The target is glycine cleavage system protein R from Betaproteobacteria: MTTSLVLTVIGSDHPGIVNLLSDVAQRFGANWAGSRMASLAGQFAGIVHFEVPDQNAKPLAGALHGLVSSGLHVVIAMGDSSAVQAGQRIVRLELVGNDRPGIVRDLSGSLARRGVSIEELHTEVVSAAMSADQLFKVKALLAVPEALADDELKRELEALATEMMVDIDLEANASGTAPIAG

The starting design is a 91-residue minibinder: SDEPEVIVYAIMGLHEAIVGNEEKAREYLEKAIKIDPEETLEILAQFGAKDMVKKMIEMFEELAKEAEEEGNEKFRKFLERLIEEAKKRLQ

This is the structural model for those sequences.
Amino acid sequence: MTTSLVLTVIGSDHPGIVNLLSDVAQRFGANWAGSRMASLAGQFAGIVHFEVPDQNAKPLAGALHGLVSSGLHVVIAMGDSSAVQAGQRIVRLELVGNDRPGIVRDLSGSLARRGVSIEELHTEVVSAAMSADQLFKVKALLAVPEALADDELKRELEALATEMMVDIDLEANASGTAPIAG
Amino acid sequence: SDEPEVIVYAIMGLHEAIVGNEEKAREYLEKAIKIDPEETLEILAQFGAKDMVKKMIEMFEELAKEAEEEGNEKFRKFLERLIEEAKKRLQ
């Protein structure tokens, strides 16, 4: 599991600031999930989003604070937040059907025509122990436009399930603890 | 709209707000807003862990009160928009 770590970085601009940040992140297995940064009149400012293994979040934060010795001042926040775009919501999808070529392509293409993007995708092929039959399973996080109402989304996915000859199930954020922020 | 001035001032403003330097936060945010208020909003609203967002709301509410008292309607209105967007992220 990963922790979302967001930081601001300010200081005197010099070559290699991005390399310093990248080197620190790499030591802790952090993924550089997004950033905005610029320089103006010798001042560097950046905001960076890392996704880091949970056990490395605190050590990474400590190392980033240590950059003050290089003239960089950081403010760090940690949380469960995800990079959900404004005007979208996250919906969980499960799909099960007979294994065939192109299921993911068909799924993503049909969703894209409805303005839905796939944020995460986990697939699995399962075979019965004593037969050649194989099932294809998908677990996905969808970024759904807010303009697409919940009841309309359900109708669209029912049509998609029929079209693809698969079983599709939605799990709207029913746990209330899904790591959706912001 | 990727002007370095807007990016630098917006991020510096956010940084100072989170650490509690109200005067510097106001100074930088007003500079960013003067150049491009919509880009400033996008930068500030795009990134946020929940504890950062909560601290942002508290600081921006104080700055909005000061802007109202000073008659700085442009800054006050911007802060109210930013607070509204930040509160959406907490839901």

The site lies across the target's β-strands. The binder's first helix covers a largely nonpolar stretch that includes target I10, A38, L40, A45, I47 and V75, with binder H15 hydrogen-bonded to target T8. From the third helix, binder E39 forms a salt bridge with target R36, and F47 lies between that arginine and target H49. The following loop reaches target V6 and A77.

Every structure and binding outcome here comes from computation, not measurement. Each trial alters the reference, meaning the best design so far.

## Trial 1: position 43

Does I43H bring about stronger predicted binding than that of the starting design? No, binding weakens. Binder I43, in the third helix, rests against target R36, and with histidine there the model finds no reliable pose. A polar ring may suit the arginine's hydrocarbon stem less well than isoleucine does. The starting design remains the reference.

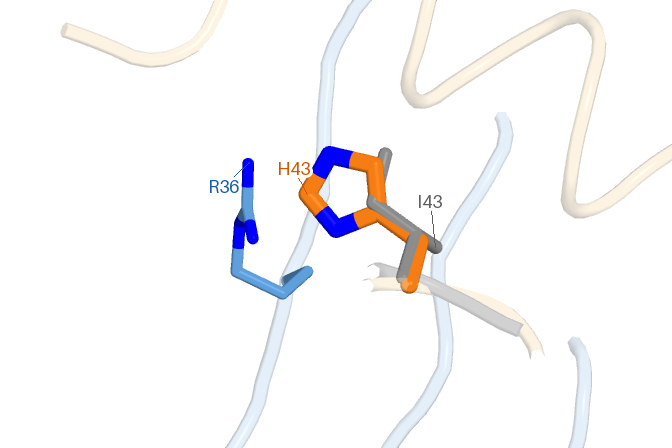
I43H beside target R36, with the old side chain in gray, the new one in orange and target residues in blue. Here and below, any dashes link polar atoms that lie close in one sampled model; the description keeps to bonds found in a majority of the models.

## Trial 2: position 48

Does G48F give the target a stronger partner? Yes, a much stronger one is predicted. Neither residue at this loop position makes steady contact with the target. Nearby, however, binder D51 gains hydrogen bonds to the backbone and side chain of target S4, while binder I43 loses its packing against R36. Replacing a flexible glycine may settle the loop in a shape that presents D51. G48F is carried forward.

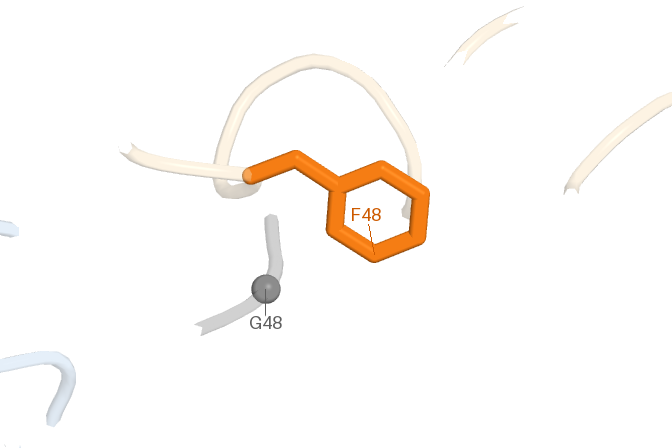
G48F, with no target residue close enough to be drawn.

## Trial 3: positions 14 and 55

Does the L14V+K55G variant outperform the reference? Yes, it is predicted to bind better. In the first helix, binder L14 only grazes target I47, whereas the shorter V14 sits against target T8. In the fourth helix, glycine removes the faint contact of K55 with target M78 and D80. Valine may fit the strand surface more closely, but neither replacement is tested alone. Both are carried forward.

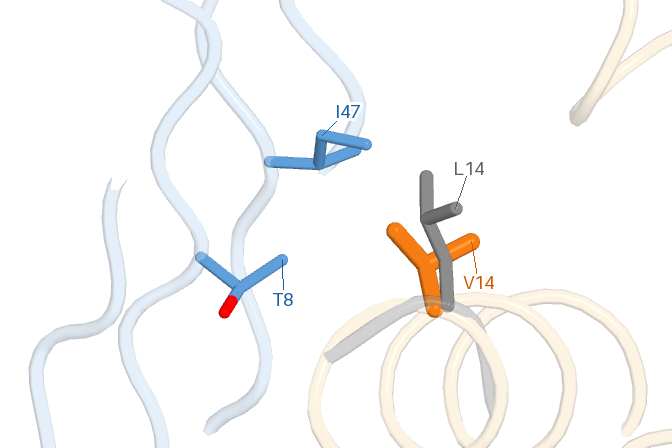
L14V with target T8 and I47.

## Trial 4: positions 87 and 89

Does K87L+R89W strengthen predicted binding? No, it weakens sharply. Neither original residue, in the binder's fifth helix, steadily touches the target. W89 does not either, but L87 meets target V104 and L121, outside the original site. The pose shifts: binder I43 regains R36, Q46 loses it, and D51 loses its bond to the S4 backbone. Trading surface charges for hydrophobic groups may encourage a competing placement. The pair is dropped.

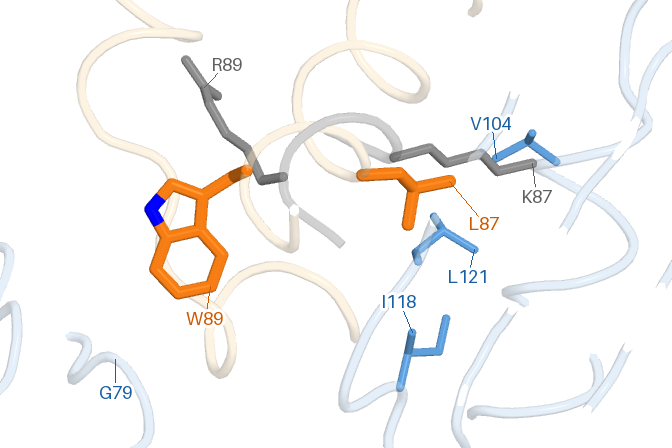
K87L+R89W with target G79, V104, I118 and L121.

## Trial 5: positions 39 and 43

Does E39K+I43L give the target a stronger partner? No, a far weaker one is predicted. In the reference, binder E39 pairs with target R36 and I43 just brushes it. The variant has no dependable pose. Lysine puts a positive charge where the arginine had an acidic partner, a plausible cause, although leucine may contribute. The reference stands.

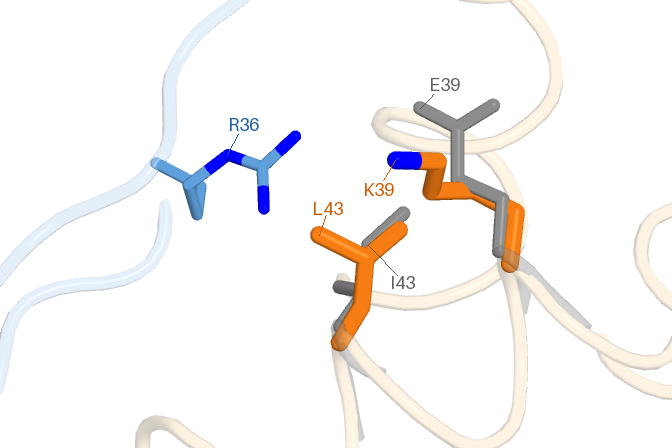
E39K+I43L beside target R36.

## Trial 6: position 54

Does the K54H variant outperform the reference? No, it underperforms badly in the prediction. Neither lysine nor histidine at this fourth-helix position holds a contact with the target, so the contacts do not explain the loss. K54 stays.

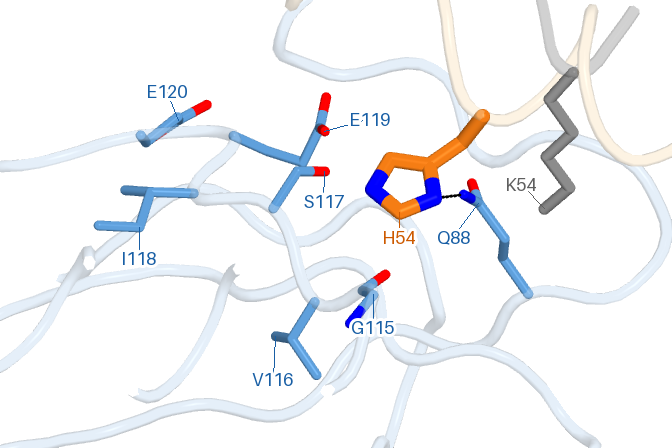
K54H with target Q88 and the stretch from G115 to E120.

## Trial 7: position 47

Does F47W bring about stronger predicted binding? No, binding weakens greatly. Binder F47, at the end of the third helix, nestles among target S35, R36, I47, V48 and H49. With tryptophan, the model cannot place the binder reliably. The spot appears to suit a plain phenyl ring, and the larger indole may not fit. F47 stays.

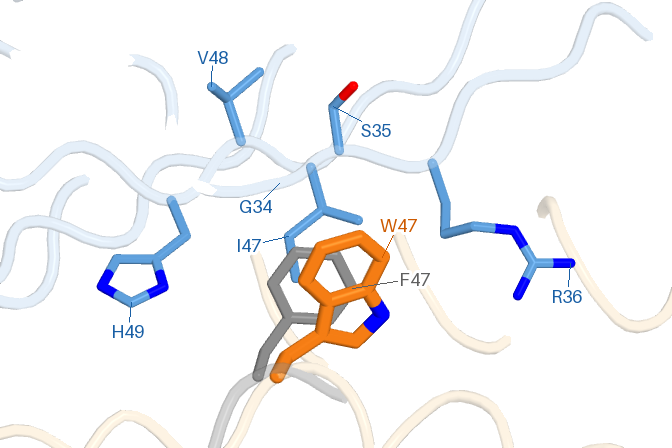
F47W with target G34, S35, R36, I47, V48 and H49.

## Trial 8: positions 12 and 19

Does M12L+V19I give the target a stronger partner? Yes, a stronger one is predicted. Both first-helix positions keep their neighbors: binder residue 12 lies against target I10, and residue 19 against target V75. Leucine is less flexible than methionine and isoleucine is slightly larger than valine, so either could improve the nonpolar fit. Their effects cannot be separated, and both are carried forward.

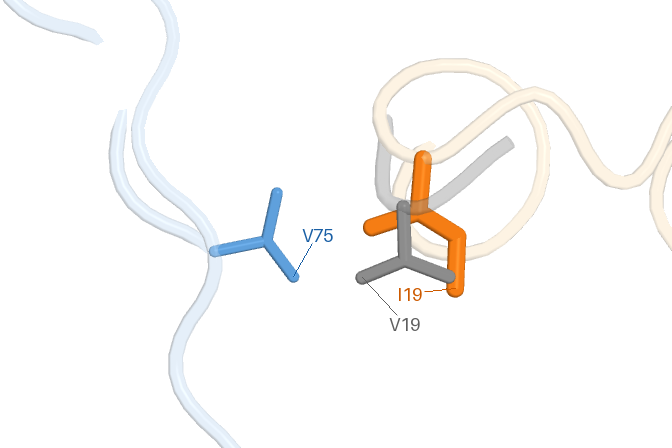
V19I beside target V75.

## Trial 9: position 47

Does the F47D variant outperform the reference? No, its predicted binding is far poorer. Aspartate forms a salt bridge with target R36 but gives up the ring's broad packing. The pose shifts and binder F48 reaches target I47, while binder V14 leaves T8, I18 leaves A77, and D51 loses its bond to the S4 backbone. A charge pair apparently cannot replace a well-fitted ring. F47 stays.

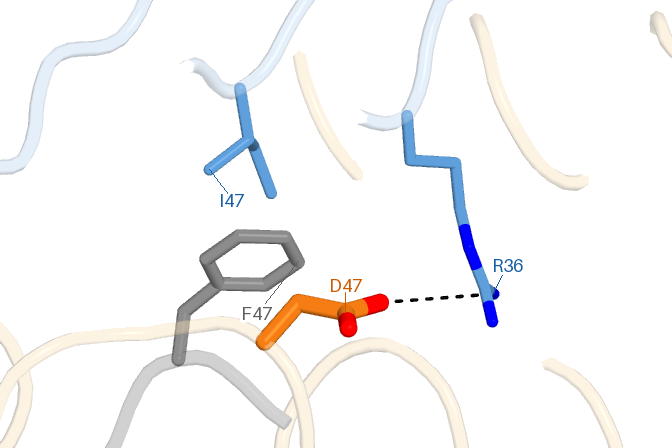
F47D with target R36 and I47.

## Trial 10: positions 18 and 49

Does I18Y+A49L strengthen predicted binding? No, it weakens considerably. Binder Y18 touches target V75 and A77, as I18 does. In the loop, A49 only skims target S4 and H49, while L49 presses against S4 and V6. The pose moves and binder D51 loses its hold on S4. The added bulk at either position may push the loop out of place. Neither replacement is kept.

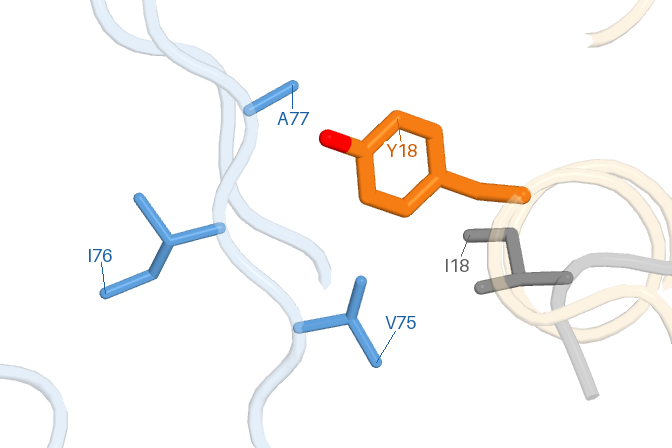
I18Y with target V75, I76 and A77.

## Trial 11: positions 29 and 49

Does L29V+A49P give the target a stronger partner? No, a much weaker one is predicted. Binder residue 29, in the second helix, has no steady target contact in either form, and P49 merely grazes target G79. Binder F47 loses target V48, and D51 loses its packing on S4 and its bond to that backbone. Proline may distort the loop, or valine may disturb the binder's fold. The reference stands.

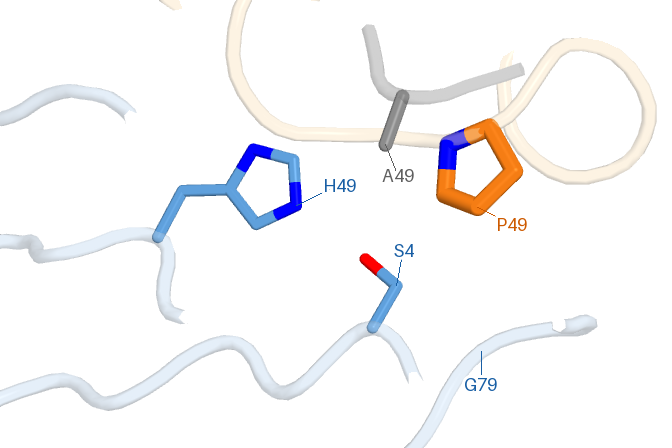
A49P with target S4, H49 and G79.

## Trial 12: positions 14 and 51

Does the V14A+D51E variant outperform the reference? No, it is predicted to fall far behind. Binder V14 contacts target T8 and I47, whereas alanine scarcely reaches I47. Binder D51 hydrogen-bonds to target S4 and, backbone to backbone, to D80. The longer E51 loses these bonds and brings its negative charge close to D80, while binder M52 also leaves S4. Thinner packing and charge repulsion could both contribute. The pair is dropped.

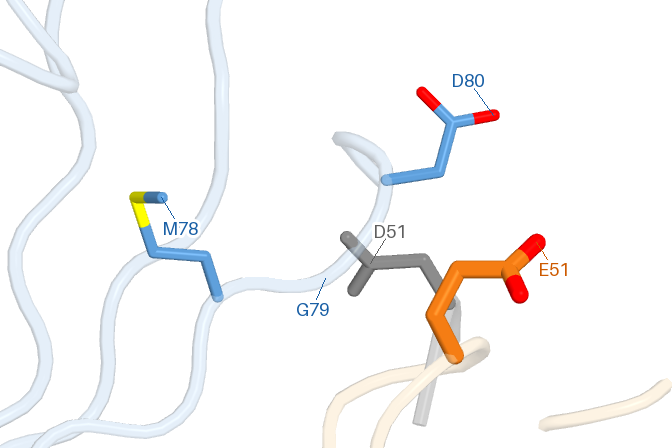
D51E with target M78, G79 and D80.

## Trial 13: positions 14 and 49

Does V14F+A49E bring about stronger predicted binding? No, binding weakens markedly. Binder F14 keeps target I47 but trades T8 for V6. Binder E49 leans on target S4 and gains a hydrogen bond to H49, yet D51 loses its bonds to S4. Either larger side chain may crowd this corner, and the new bond does not appear to compensate. Neither is kept.

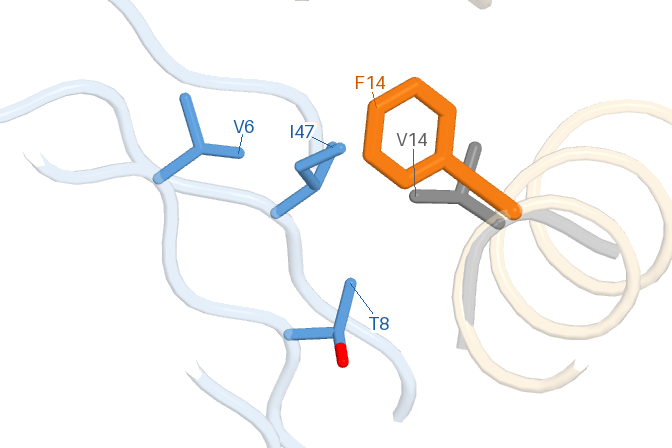
V14F with target V6, T8 and I47.

## Trial 14: positions 46 and 49

Does Q46W+A49G give the target a stronger partner? No, a far weaker one is predicted. Binder Q46 lies along target R36, while W46 spreads over G34, S35, R36, I47 and H49. G49 makes no steady contact. In the shifted pose, binder F47 leaves S35 and R36 for V6, and I18 loses A77. Tryptophan seems to take over the phenylalanine's place, though glycine may also loosen the loop. The reference stands.

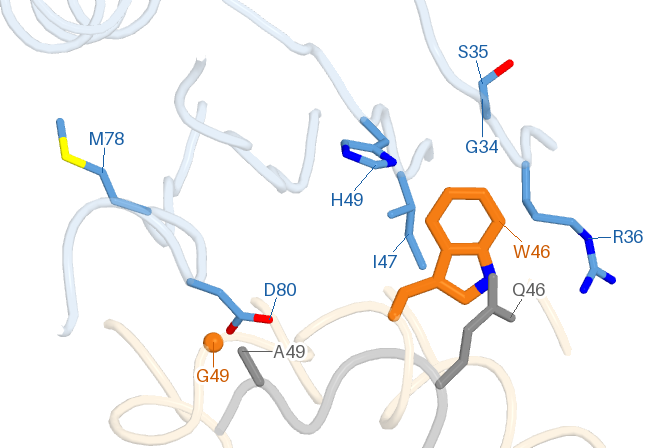
Q46W+A49G with target G34, S35, R36, I47, H49, M78 and D80.

## Trial 15: positions 47 and 51

Does the F47Q+D51H variant outperform the reference? No, it underperforms by a wide predicted margin. The binder loses both the ring that sits by target I47 and H49 and the carboxylate that bonds to S4, and no trustworthy pose emerges. This agrees with earlier trials at these positions, without showing which replacement costs more. Both are dropped.

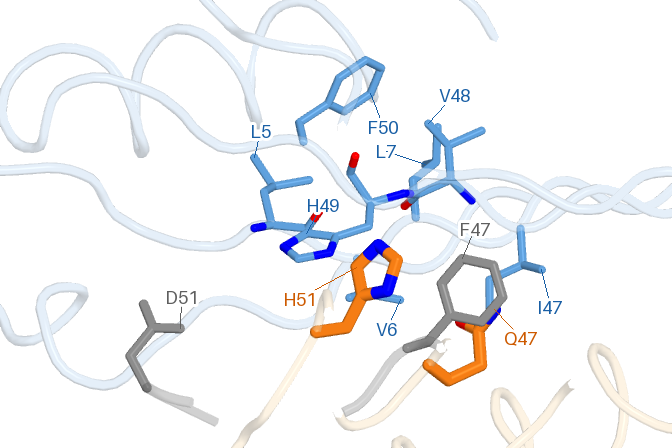
F47Q+D51H with target L5 to L7 and I47 to F50.

## Trial 16: position 7

Does I7L strengthen predicted binding? No, binding roughly matches the reference. In the first helix, binder I7 touches target A38, and leucine extends this to R36 and M37. The pose shifts, however, so that binder V8 loses A38 and M52 loses S4. The gains and losses seem to balance. I7 stays.

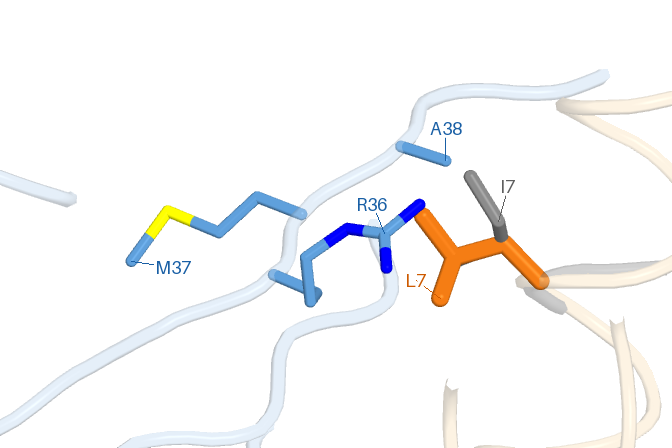
I7L with target R36, M37 and A38.

## Trial 17: position 8

Does V8T give the target a stronger partner? No, a much weaker one is predicted. Binder V8, in the first helix, sits among target A38, L40 and A45. Threonine makes no steady contact, and the pose changes. Its shape resembles valine's, so the likely problem is a hydroxyl group facing nonpolar side chains that cannot hydrogen-bond to it. V8 stays.

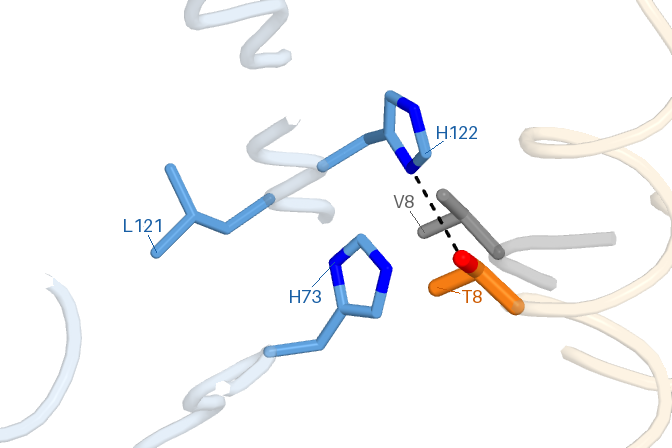
V8T with target H73, L121 and H122.

## Trial 18: positions 18 and 52

Does the I18G+M52K variant outperform the reference? No, its predicted binding is far worse. Binder I18 covers target V75 and A77, while glycine hardly reaches V75. In the loop, M52 spans target S4, V6 and A77 to G79. K52 keeps only A77 and adds a hydrogen bond to the I76 backbone. The pose shifts, taking binder I19 off V75 and F47 off S35 and R36. Both replacements reduce nonpolar coverage, which probably explains the loss. Neither is kept.

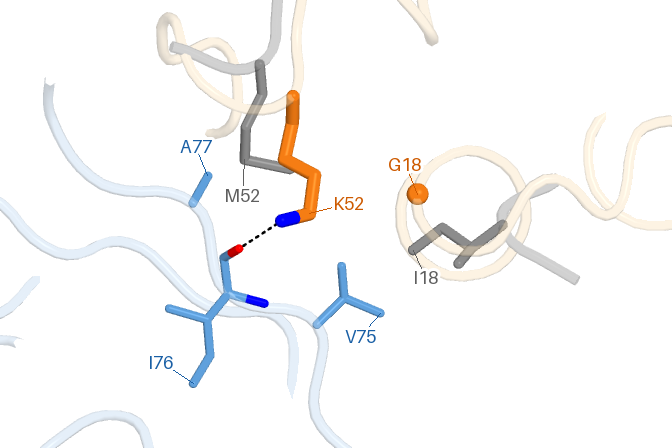
I18G+M52K with target V75, I76 and A77.

## What this target wants

The best design carries M12L+L14V+V19I+G48F+K55G and is predicted to bind far better than the start, with a confidently modelled interface.

Its sequence is: SDEPEVIVYAILGVHEAIIGNEEKAREYLEKAIKIDPEETLEILAQFFAKDMVKGMIEMFEELAKEAEEEGNEKFRKFLERLIEEAKKRLQ

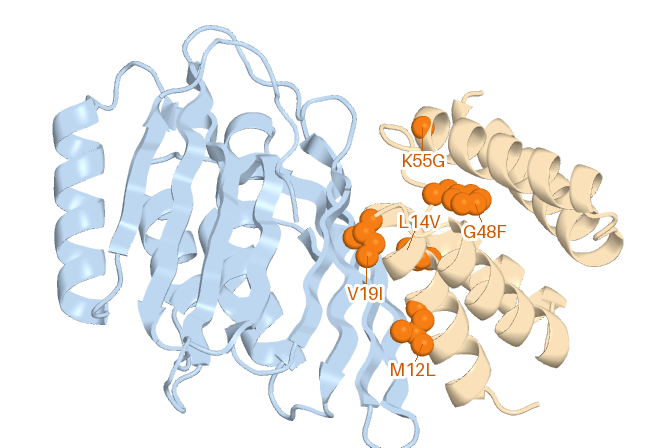
The whole final complex, with the target in pale blue, the binder in pale orange and side chains that differ from the start as orange spheres.

Along the binder's first helix, the predictions favor medium-sized aliphatic side chains: V8 against target A38, L40 and A45, I11 and V14 over T8 and I47, L12 on I10, and I18 and I19 around V75. Position 7 accepts isoleucine or leucine. H15 supplies a hydrogen bond to target T8, though neither it nor I11 is varied.

In the third helix, they favor phenylalanine at 47, with acidic E39 facing target R36. In the loop, they favor F48, which seems to act indirectly, a small alanine at 49, a short aspartate at 51 bonded to target S4, and methionine at 52 across target V6 and A77. The evidence for positions 12, 14, 18, 19, 39, 49, 51 and 52 comes from paired replacements and is less certain.

The predictions argue against a polar group at binder position 8, a larger or charged residue at 47, a positive charge facing target R36, and new contacts that displace F47 or pull D51 from S4. Positions without target contacts also need care, since K54H alone brings a large predicted loss.